# Binder variants against pyrroline-5-carboxylate reductase

Target, pyrroline-5-carboxylate reductase: MPNTAIAIQQSMTCISHQQAAGNDVEFVKELFAKLGKVVTIDEKLMDASTILGACGTAYALRYIRASIQGGIEIGFDAATASLIAAQTAKGAAELLLVKGSHPEQEIDKVTTPKGCTIAGLNEMEHQGFSSSLIRGIVASYKKIAKD

Starting minibinder: SGVERRVAAYQRQIRNLRRRKRNILIIKGDAQEELAEVQAALAAEESARERLYLRLDIQMLRTHIEINEQMIAGDEMLIAGLQAYIREIRRNH

Here is the predicted structure of the unmutated complex.
Amino acid sequence: MPNTAIAIQQSMTCISHQQAAGNDVEFVKELFAKLGKVVTIDEKLMDASTILGACGTAYALRYIRASIQGGIEIGFDAATASLIAAQTAKGAAELLLVKGSHPEQEIDKVTTPKGCTIAGLNEMEHQGFSSSLIRGIVASYKKIAKD
Amino acid sequence: SGVERRVAAYQRQIRNLRRRKRNILIIKGDAQEELAEVQAALAAEESARERLYLRLDIQMLRTHIEINEQMIAGDEMLIAGLQAYIREIRRNH
Repeated sequence: MPNTAIAIQQSMTCISHQQAAGNDVEFVKELFAKLGKVVTIDEKLMDASTILGACGTAYALRYIRASIQGGIEIGFDAATASLIAAQTAKGAAELLLVKGSHPEQEIDKVTTPKGCTIAGLNEMEHQGFSSSLIRGIVASYKKIAKD
Repeated sequence: SGVERRVAAYQRQIRNLRRRKRNILIIKGDAQEELAEVQAALAAEESARERLYLRLDIQMLRTHIEINEQMIAGDEMLIAGLQAYIREIRRNH
């Protein structure tokens, strides 16, 4: 029996799809929608979706915390840095969810040649920002995944 | 065949939710251990700047734990709802 799973991005939930149960699928989707966004995934990706959602919360919060510390380093008090960092991360995520845009397209819109944005992005890549996040996700997945 | 297939599919969803809940409980437990370590570090730290950064760490860990608790509670609600729906399907068959 092929299984299709539905996962909520803020709350990862797997829902089995029945061929002849359209009304049952909608009832279950409505129940799950109260908890967040609903996504249909292959059941074998359930552990991966749990990592990306539940551990992913920690990864996102670590990014926001680092943004707050960076804001303090450049002169903000902690309360102001916290507000700016959280609102900025929320706005970036909202653009992707609402517009369906690719992250690189939105980055290009705010990046000018030789500007401060590209200087910061280049330094982050030189320090291994993307690689460390990717490897962290994989490490967390290996810790819970089994054959 | 039709009713039994529907029930089996929902039971599979319940098993998936229980596995998800178990894994999130492990993730939460690890975060709680890290929180205790950071709280101990804060108690020993004298630098005002480092204490501020440790308090930020504590705030983020508490937020992570709270979100995990909300996810667990949501999974429990969904399991209960699916179980009730299975009972209704069986009663009407």

All structures and binding effects described here are computed, not measured.

## Y to F at position 53

The starting design is the first baseline. In its second helix, Y53 rests against target Q69. The takeaway for substituting F is that predicted binding holds steady. F53 keeps the contact, which suggests that the hydroxyl adds little. The baseline retains Y53.

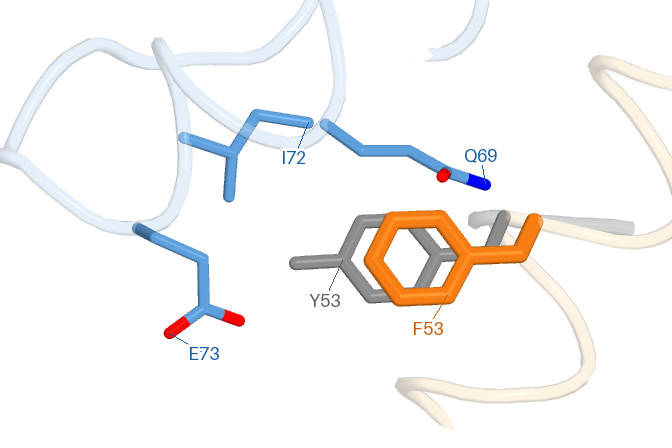
Y to F at position 53, with the old side chain in gray, the new one in orange, and target Q69, I72 and E73 in blue. In every panel, a dashed line is a polar contact in that particular model; the text counts only contacts that most of the models share.

## L to Y at position 17

L17, in the binder's first helix, only grazes target F32. With Y here, modelled engagement of the target is essentially unchanged. The larger ring reaches target M46 to no evident benefit, and L17 stays.

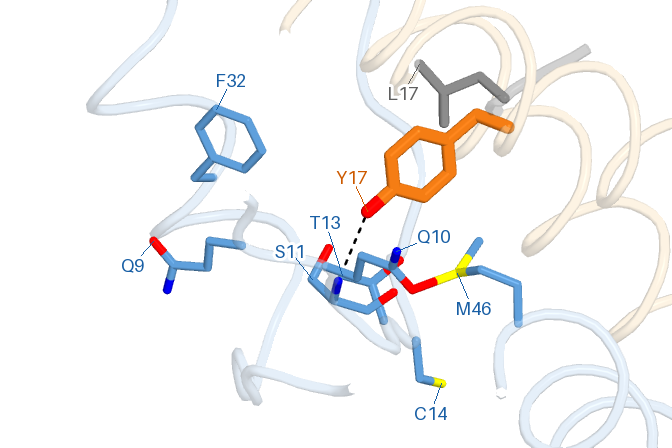
L to Y at position 17, near target T13, C14, F32 and M46.

## A to L at position 9, L to P at position 17, L to F at position 56

In the binder's first helix, A9 has no consistent partner and L17 brushes target F32. In the second, L56 lies against target I68. Together, these substitutions weaken predicted binding.

The variant cannot be placed reliably on the target and is set aside. Proline lacks the backbone NH needed for helical hydrogen bonding and is a plausible cause, but its effect is not isolated.

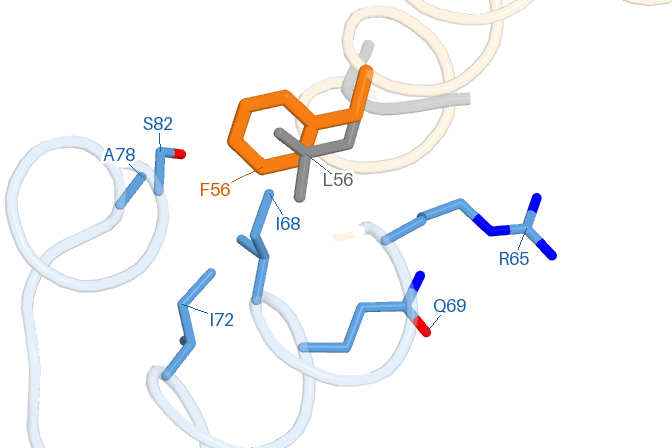
L to F at position 56, among target R65, I68, Q69 and I72.

## L to I at position 17

This substitution puts a beta-branched isomer in place of binder L17, which skims target F32. The variant is predicted to bind no differently. I17 finds no lasting contact, and nearby, binder R20 gains target T50 while binder Y10 loses its hydrogen bond to target D24. Position 17 seems to tolerate both I and Y, and the baseline stands.

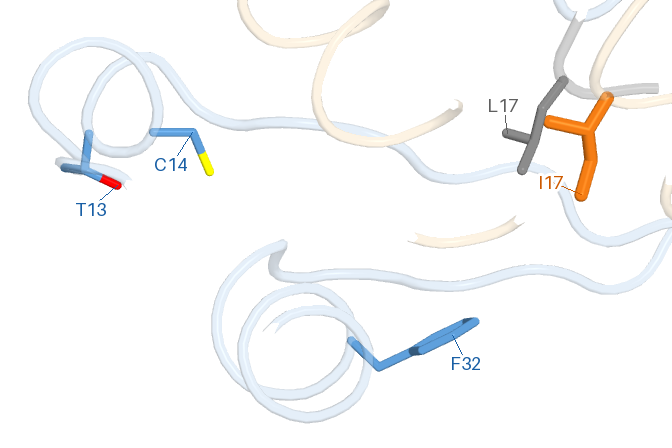
L to I at position 17, with target T13, C14 and F32.

## R to Y at position 12

Binder R12, in the first helix, lies against target N3 and E43. The computed outcome of substituting Y is no real change in engagement.

The binder shifts, and Y12 hydrogen bonds to target S16 and E43, while binder N16 loses its hold on E43. The gain and loss may cancel. R12 is kept.

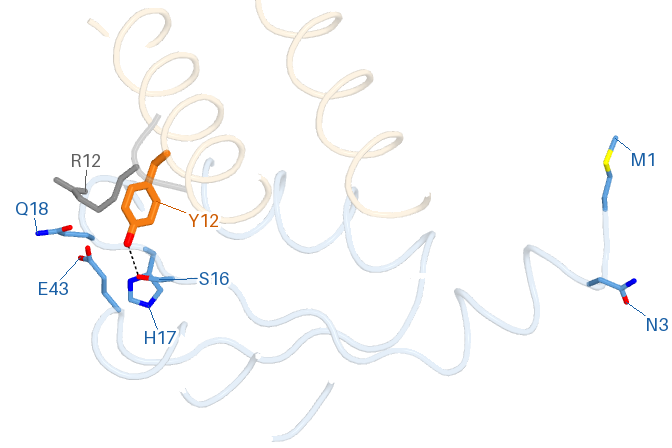
R to Y at position 12, beside target N3, S16 and E43.

## R to E at position 6, Y to S at position 53, D to L at position 75

Binder R6, in the first helix, forms a salt bridge with target D24. In the second helix, Y53 touches target Q69 and D75 has no stable partner. Here, predicted binding deteriorates sharply.

No dependable bound arrangement emerges, and the variant is dropped. E6 could repel target D24, and S53 could forfeit the ring's packing, but the blame cannot be assigned to any one substitution.

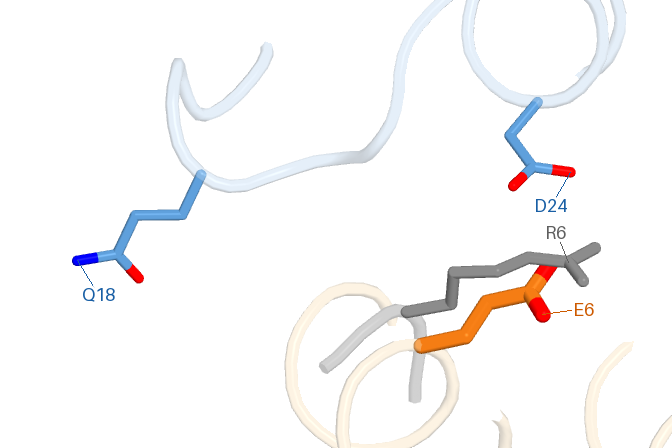
R to E at position 6, with target Q18 and D24.

## N to F at position 23

N23, in the binder's first helix, hydrogen bonds to target D47 and touches target I144. With F in its place, predicted engagement intensifies.

The ring keeps I144 and also settles against target T50, I51 and C55. Covering this largely nonpolar patch probably repays more than the hydrogen bond did. Elsewhere, binder I24 gains target A54 and binder Y53 gains target R65 and I72, although binder Y10 and R49 release target D24 and E73, respectively. This variant becomes the baseline.

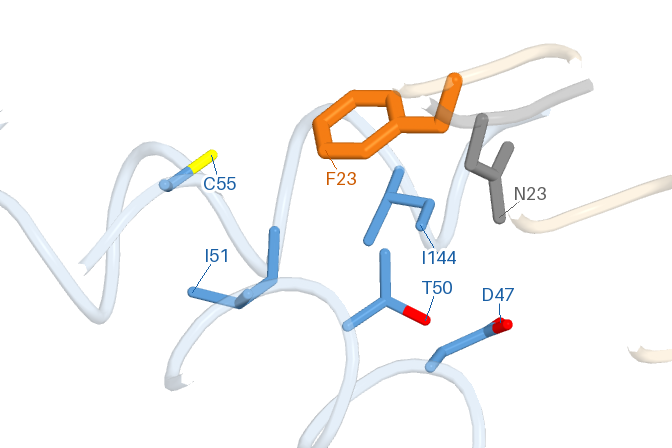
N to F at position 23, amid target D47, T50, I51, C55 and I144.

## R to P at position 19, M to Q at position 60, M to Y at position 71

Binder R19, in the first helix, pairs with the charge of target D47. In the second helix, M60 rests on target L61 and R65, and M71 on target A54. The combination greatly weakens modelled binding.

The binder's placement becomes uncertain. Proline may distort the helix as it removes the charge, glutamine is more polar than methionine, and tyrosine may crowd its site. These possibilities cannot be separated, and none of the substitutions is kept.

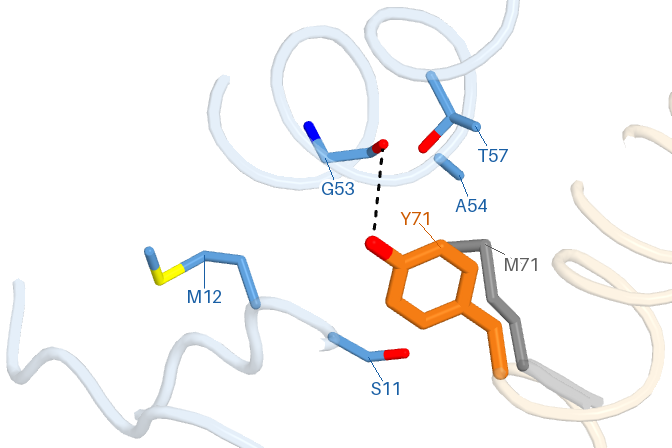
M to Y at position 71, near target M12, G53, A54 and T57.

## A to W at position 9

The small side chain of binder A9 scarcely reaches target Q18. The W variant is predicted to bind better.

The binder shifts, with the indole lying across target A20, D24, V25 and V28. Binder Y10 also regains its hydrogen bond to target D24 and meets target F27. The broad ring likely buries surface that a methyl group leaves open. W9 joins F23 in the baseline.

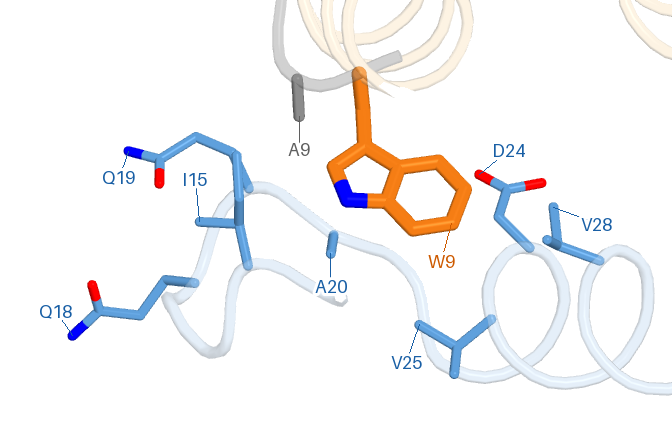
A to W at position 9, with target Q18, A20, D24, V25 and V28.

## R to K at position 5

Near the start of the binder's first helix, R5 makes only glancing contact with target Q19. The predicted outcome of substituting K is no change. K5 preserves the charge and has no regular partner, as might be expected at the rim of an interface. R5 remains.

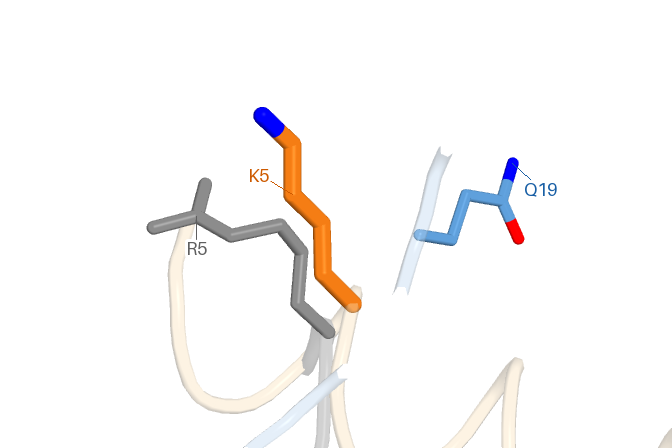
R to K at position 5, beside target Q19.

## Y to D at position 53

Binder Y53 now lies against target Q69 and I72, and its backbone hydrogen bonds to target R65. The takeaway for D is that computed binding deteriorates.

D53 hardly reaches Q69 and loses the other partners. Since F was tolerated earlier, the position seems to favor a ring, whose packing a short, charged side chain cannot supply. The baseline keeps Y53.

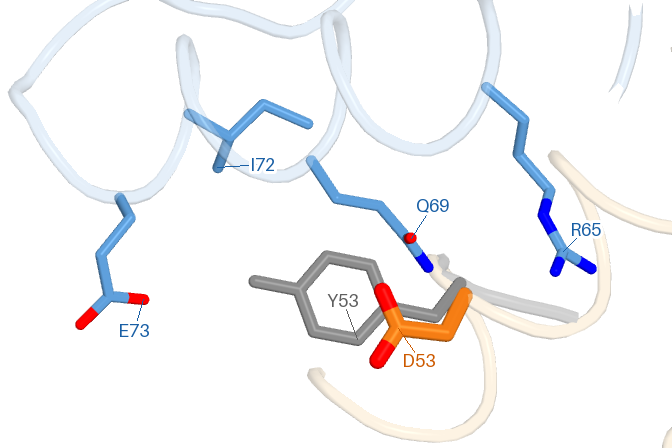
Y to D at position 53, with target R65, Q69, I72 and E73.

## M to Y at position 77

M77, in the binder's second helix, touches target L35. With Y, predicted engagement persists at about the same level. The ring spans target L31 and L35, while binder Y10 loses target F27. The added contact may be too small a gain to matter, and M77 stays.

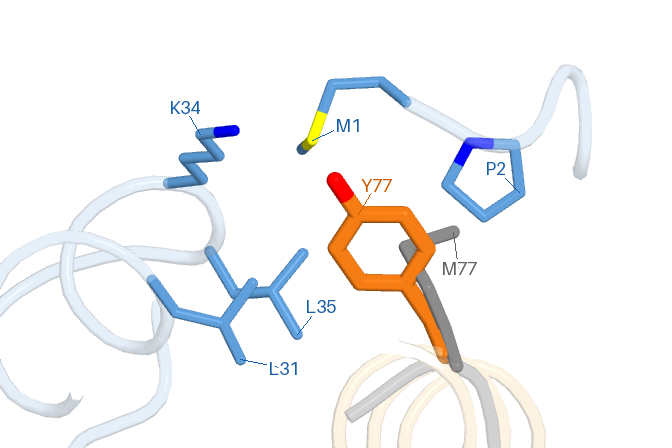
M to Y at position 77, near target L31, K34 and L35.

## I to L at position 27, H to E at position 64, Y to I at position 85

Binder I27, in the first helix, sits against target A54 and C55. In the second helix, H64 meets target T57, A58 and L61, while Y85 meets target F27. Together, the substitutions strengthen predicted binding.

L27 and I85 keep their predecessors' partners, and E64 touches target A58 and forms a salt bridge with target R62. Binder L82 also trades target L31 for V28. Charge pairing or a better nonpolar fit could each contribute, so the credit belongs to the set. All three enter the baseline.

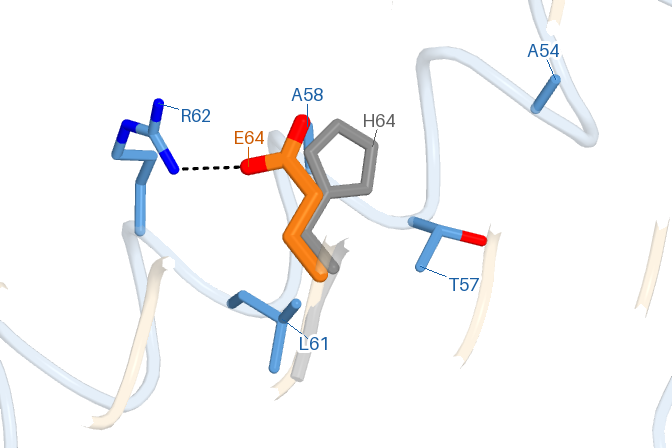
H to E at position 64, among target T57, A58, L61 and R62.

## W to S at position 9

Binder W9 covers target A20, D24, V25 and V28 and hydrogen bonds to the backbone of target S16. The S variant is expected to bind worse.

S9 merely brushes target Q18 and A20, and binder L82 loses target V28 and F32. Both A and S fall short of W, supporting the idea that this site rewards a large ring. W9 is retained.

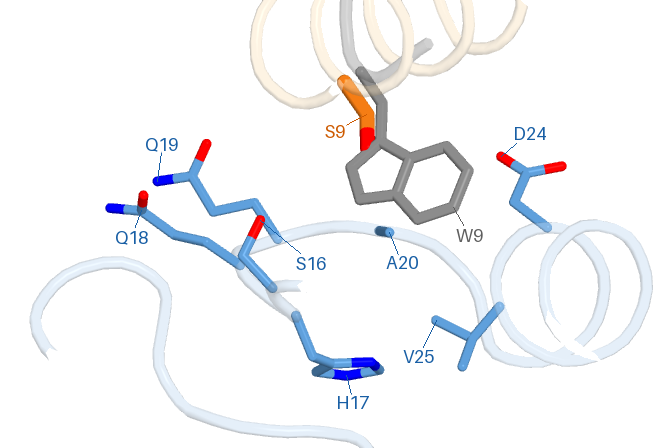
W to S at position 9, with target S16, Q18, A20, D24 and V25.

## E to D at position 64

Binder E64 touches target A58 and pairs with target R62. Shortening it to D brings no appreciable change in modelled engagement.

D64 rests on target A58 and L61 without the salt bridge. That bridge therefore seems dispensable, although a negative charge near R62 may still help. E64 stays.

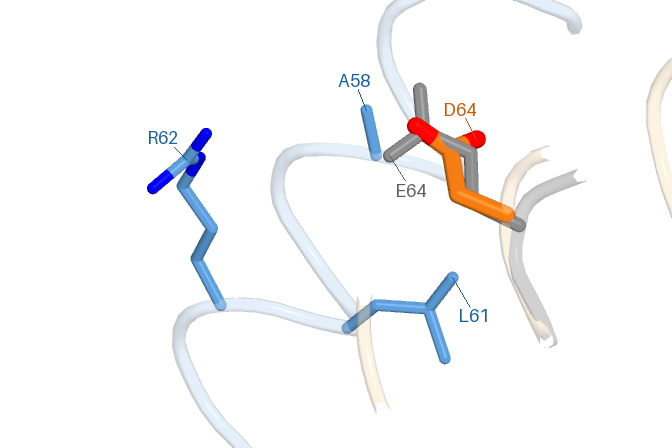
E to D at position 64, beside target A58, L61 and R62.

## R to Y at position 19

Binder R19 forms salt bridges with target D47 and D147 and hydrogen bonds to the backbone of target I144. With Y, predicted binding deteriorates.

Y19 simply leans on I144, and binder R20 loses target T50. A neutral ring probably cannot replace a positive charge between acidic residues, so R19 is kept.

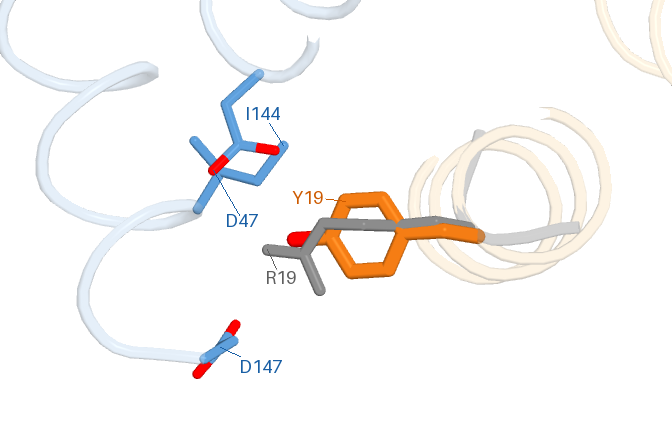
R to Y at position 19, with target D47, I144 and D147.

## L to F at position 27

Binder L27 contacts target A54 and C55. Computed engagement by the F variant stays about the same.

F27 keeps those partners and adds target T50, but binder F23, a helical turn away, loses target T50, I51 and C55. The rings appear to compete for the same patch. The baseline retains L27.

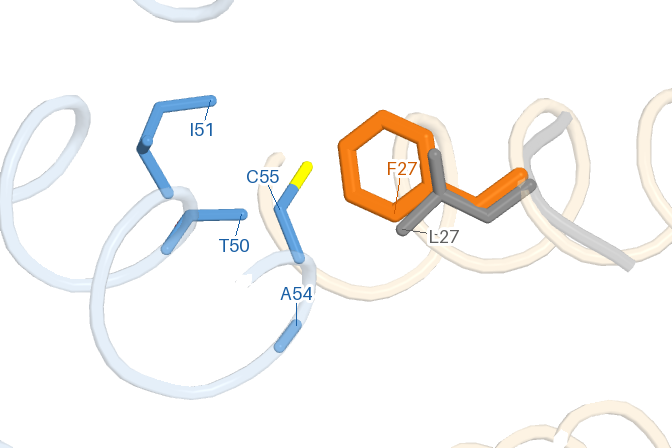
L to F at position 27, near target T50, I51, A54 and C55.

## F to N at position 23

Binder F23 covers target T50, I51, C55 and I144. Restoring the starting N weakens predicted binding. Of those contacts, only I144 survives, which supports nonpolar burial as the reason F is preferred in both backgrounds. F23 stays.

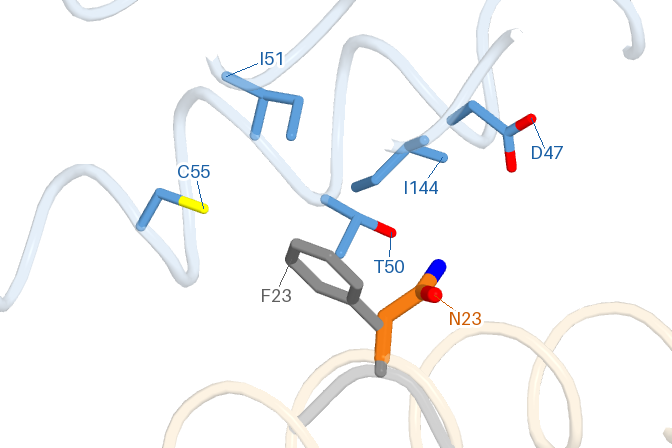
F to N at position 23, amid target D47, T50, I51, C55 and I144.

## What the target wants from a binder

The best design carries A to W at position 9, N to F at position 23, I to L at position 27, H to E at position 64 and Y to I at position 85. It is predicted to bind far better than the start, with a confidently modelled interface.

Final sequence: SGVERRVAWYQRQIRNLRRRKRFILILKGDAQEELAEVQAALAAEESARERLYLRLDIQMLRTEIEINEQMIAGDEMLIAGLQAIIREIRRNH

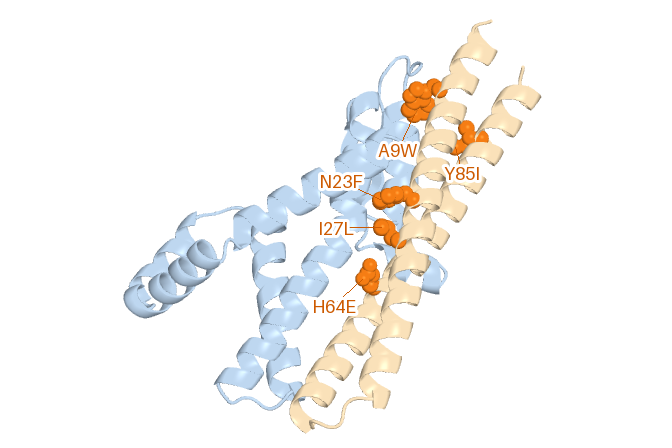
The final complex, with the target in pale blue, the binder in pale orange and the side chains that differ from the start as orange spheres.

The predictions most clearly favor aromatic side chains at three binder positions: W9 over target A20, V25 and V28, F23 on target T50, I51, C55 and I144, and a ring at position 53 beside target Q69 and I72. They also favor positively charged R19 next to target D47 and D147.

Binder L27, E64 and I85 are favored as a group, with F tolerated at 27 and D at 64. In the model, binder L56, M60, L78 and L82 add nonpolar packing, and binder R6, E34 and D57 pair with target D24, R62 and R65, respectively, though none of these binder residues is tested alone. The single substitutions at positions 5, 12, 17 and 77 offer no predicted advantage.

The predictions argue against small or short polar side chains at the aromatic sites, against trading the charge of R19 for a ring, and, less certainly, against proline within the first helix. Extra bulk appears most useful where it covers open nonpolar surface without displacing a neighbor.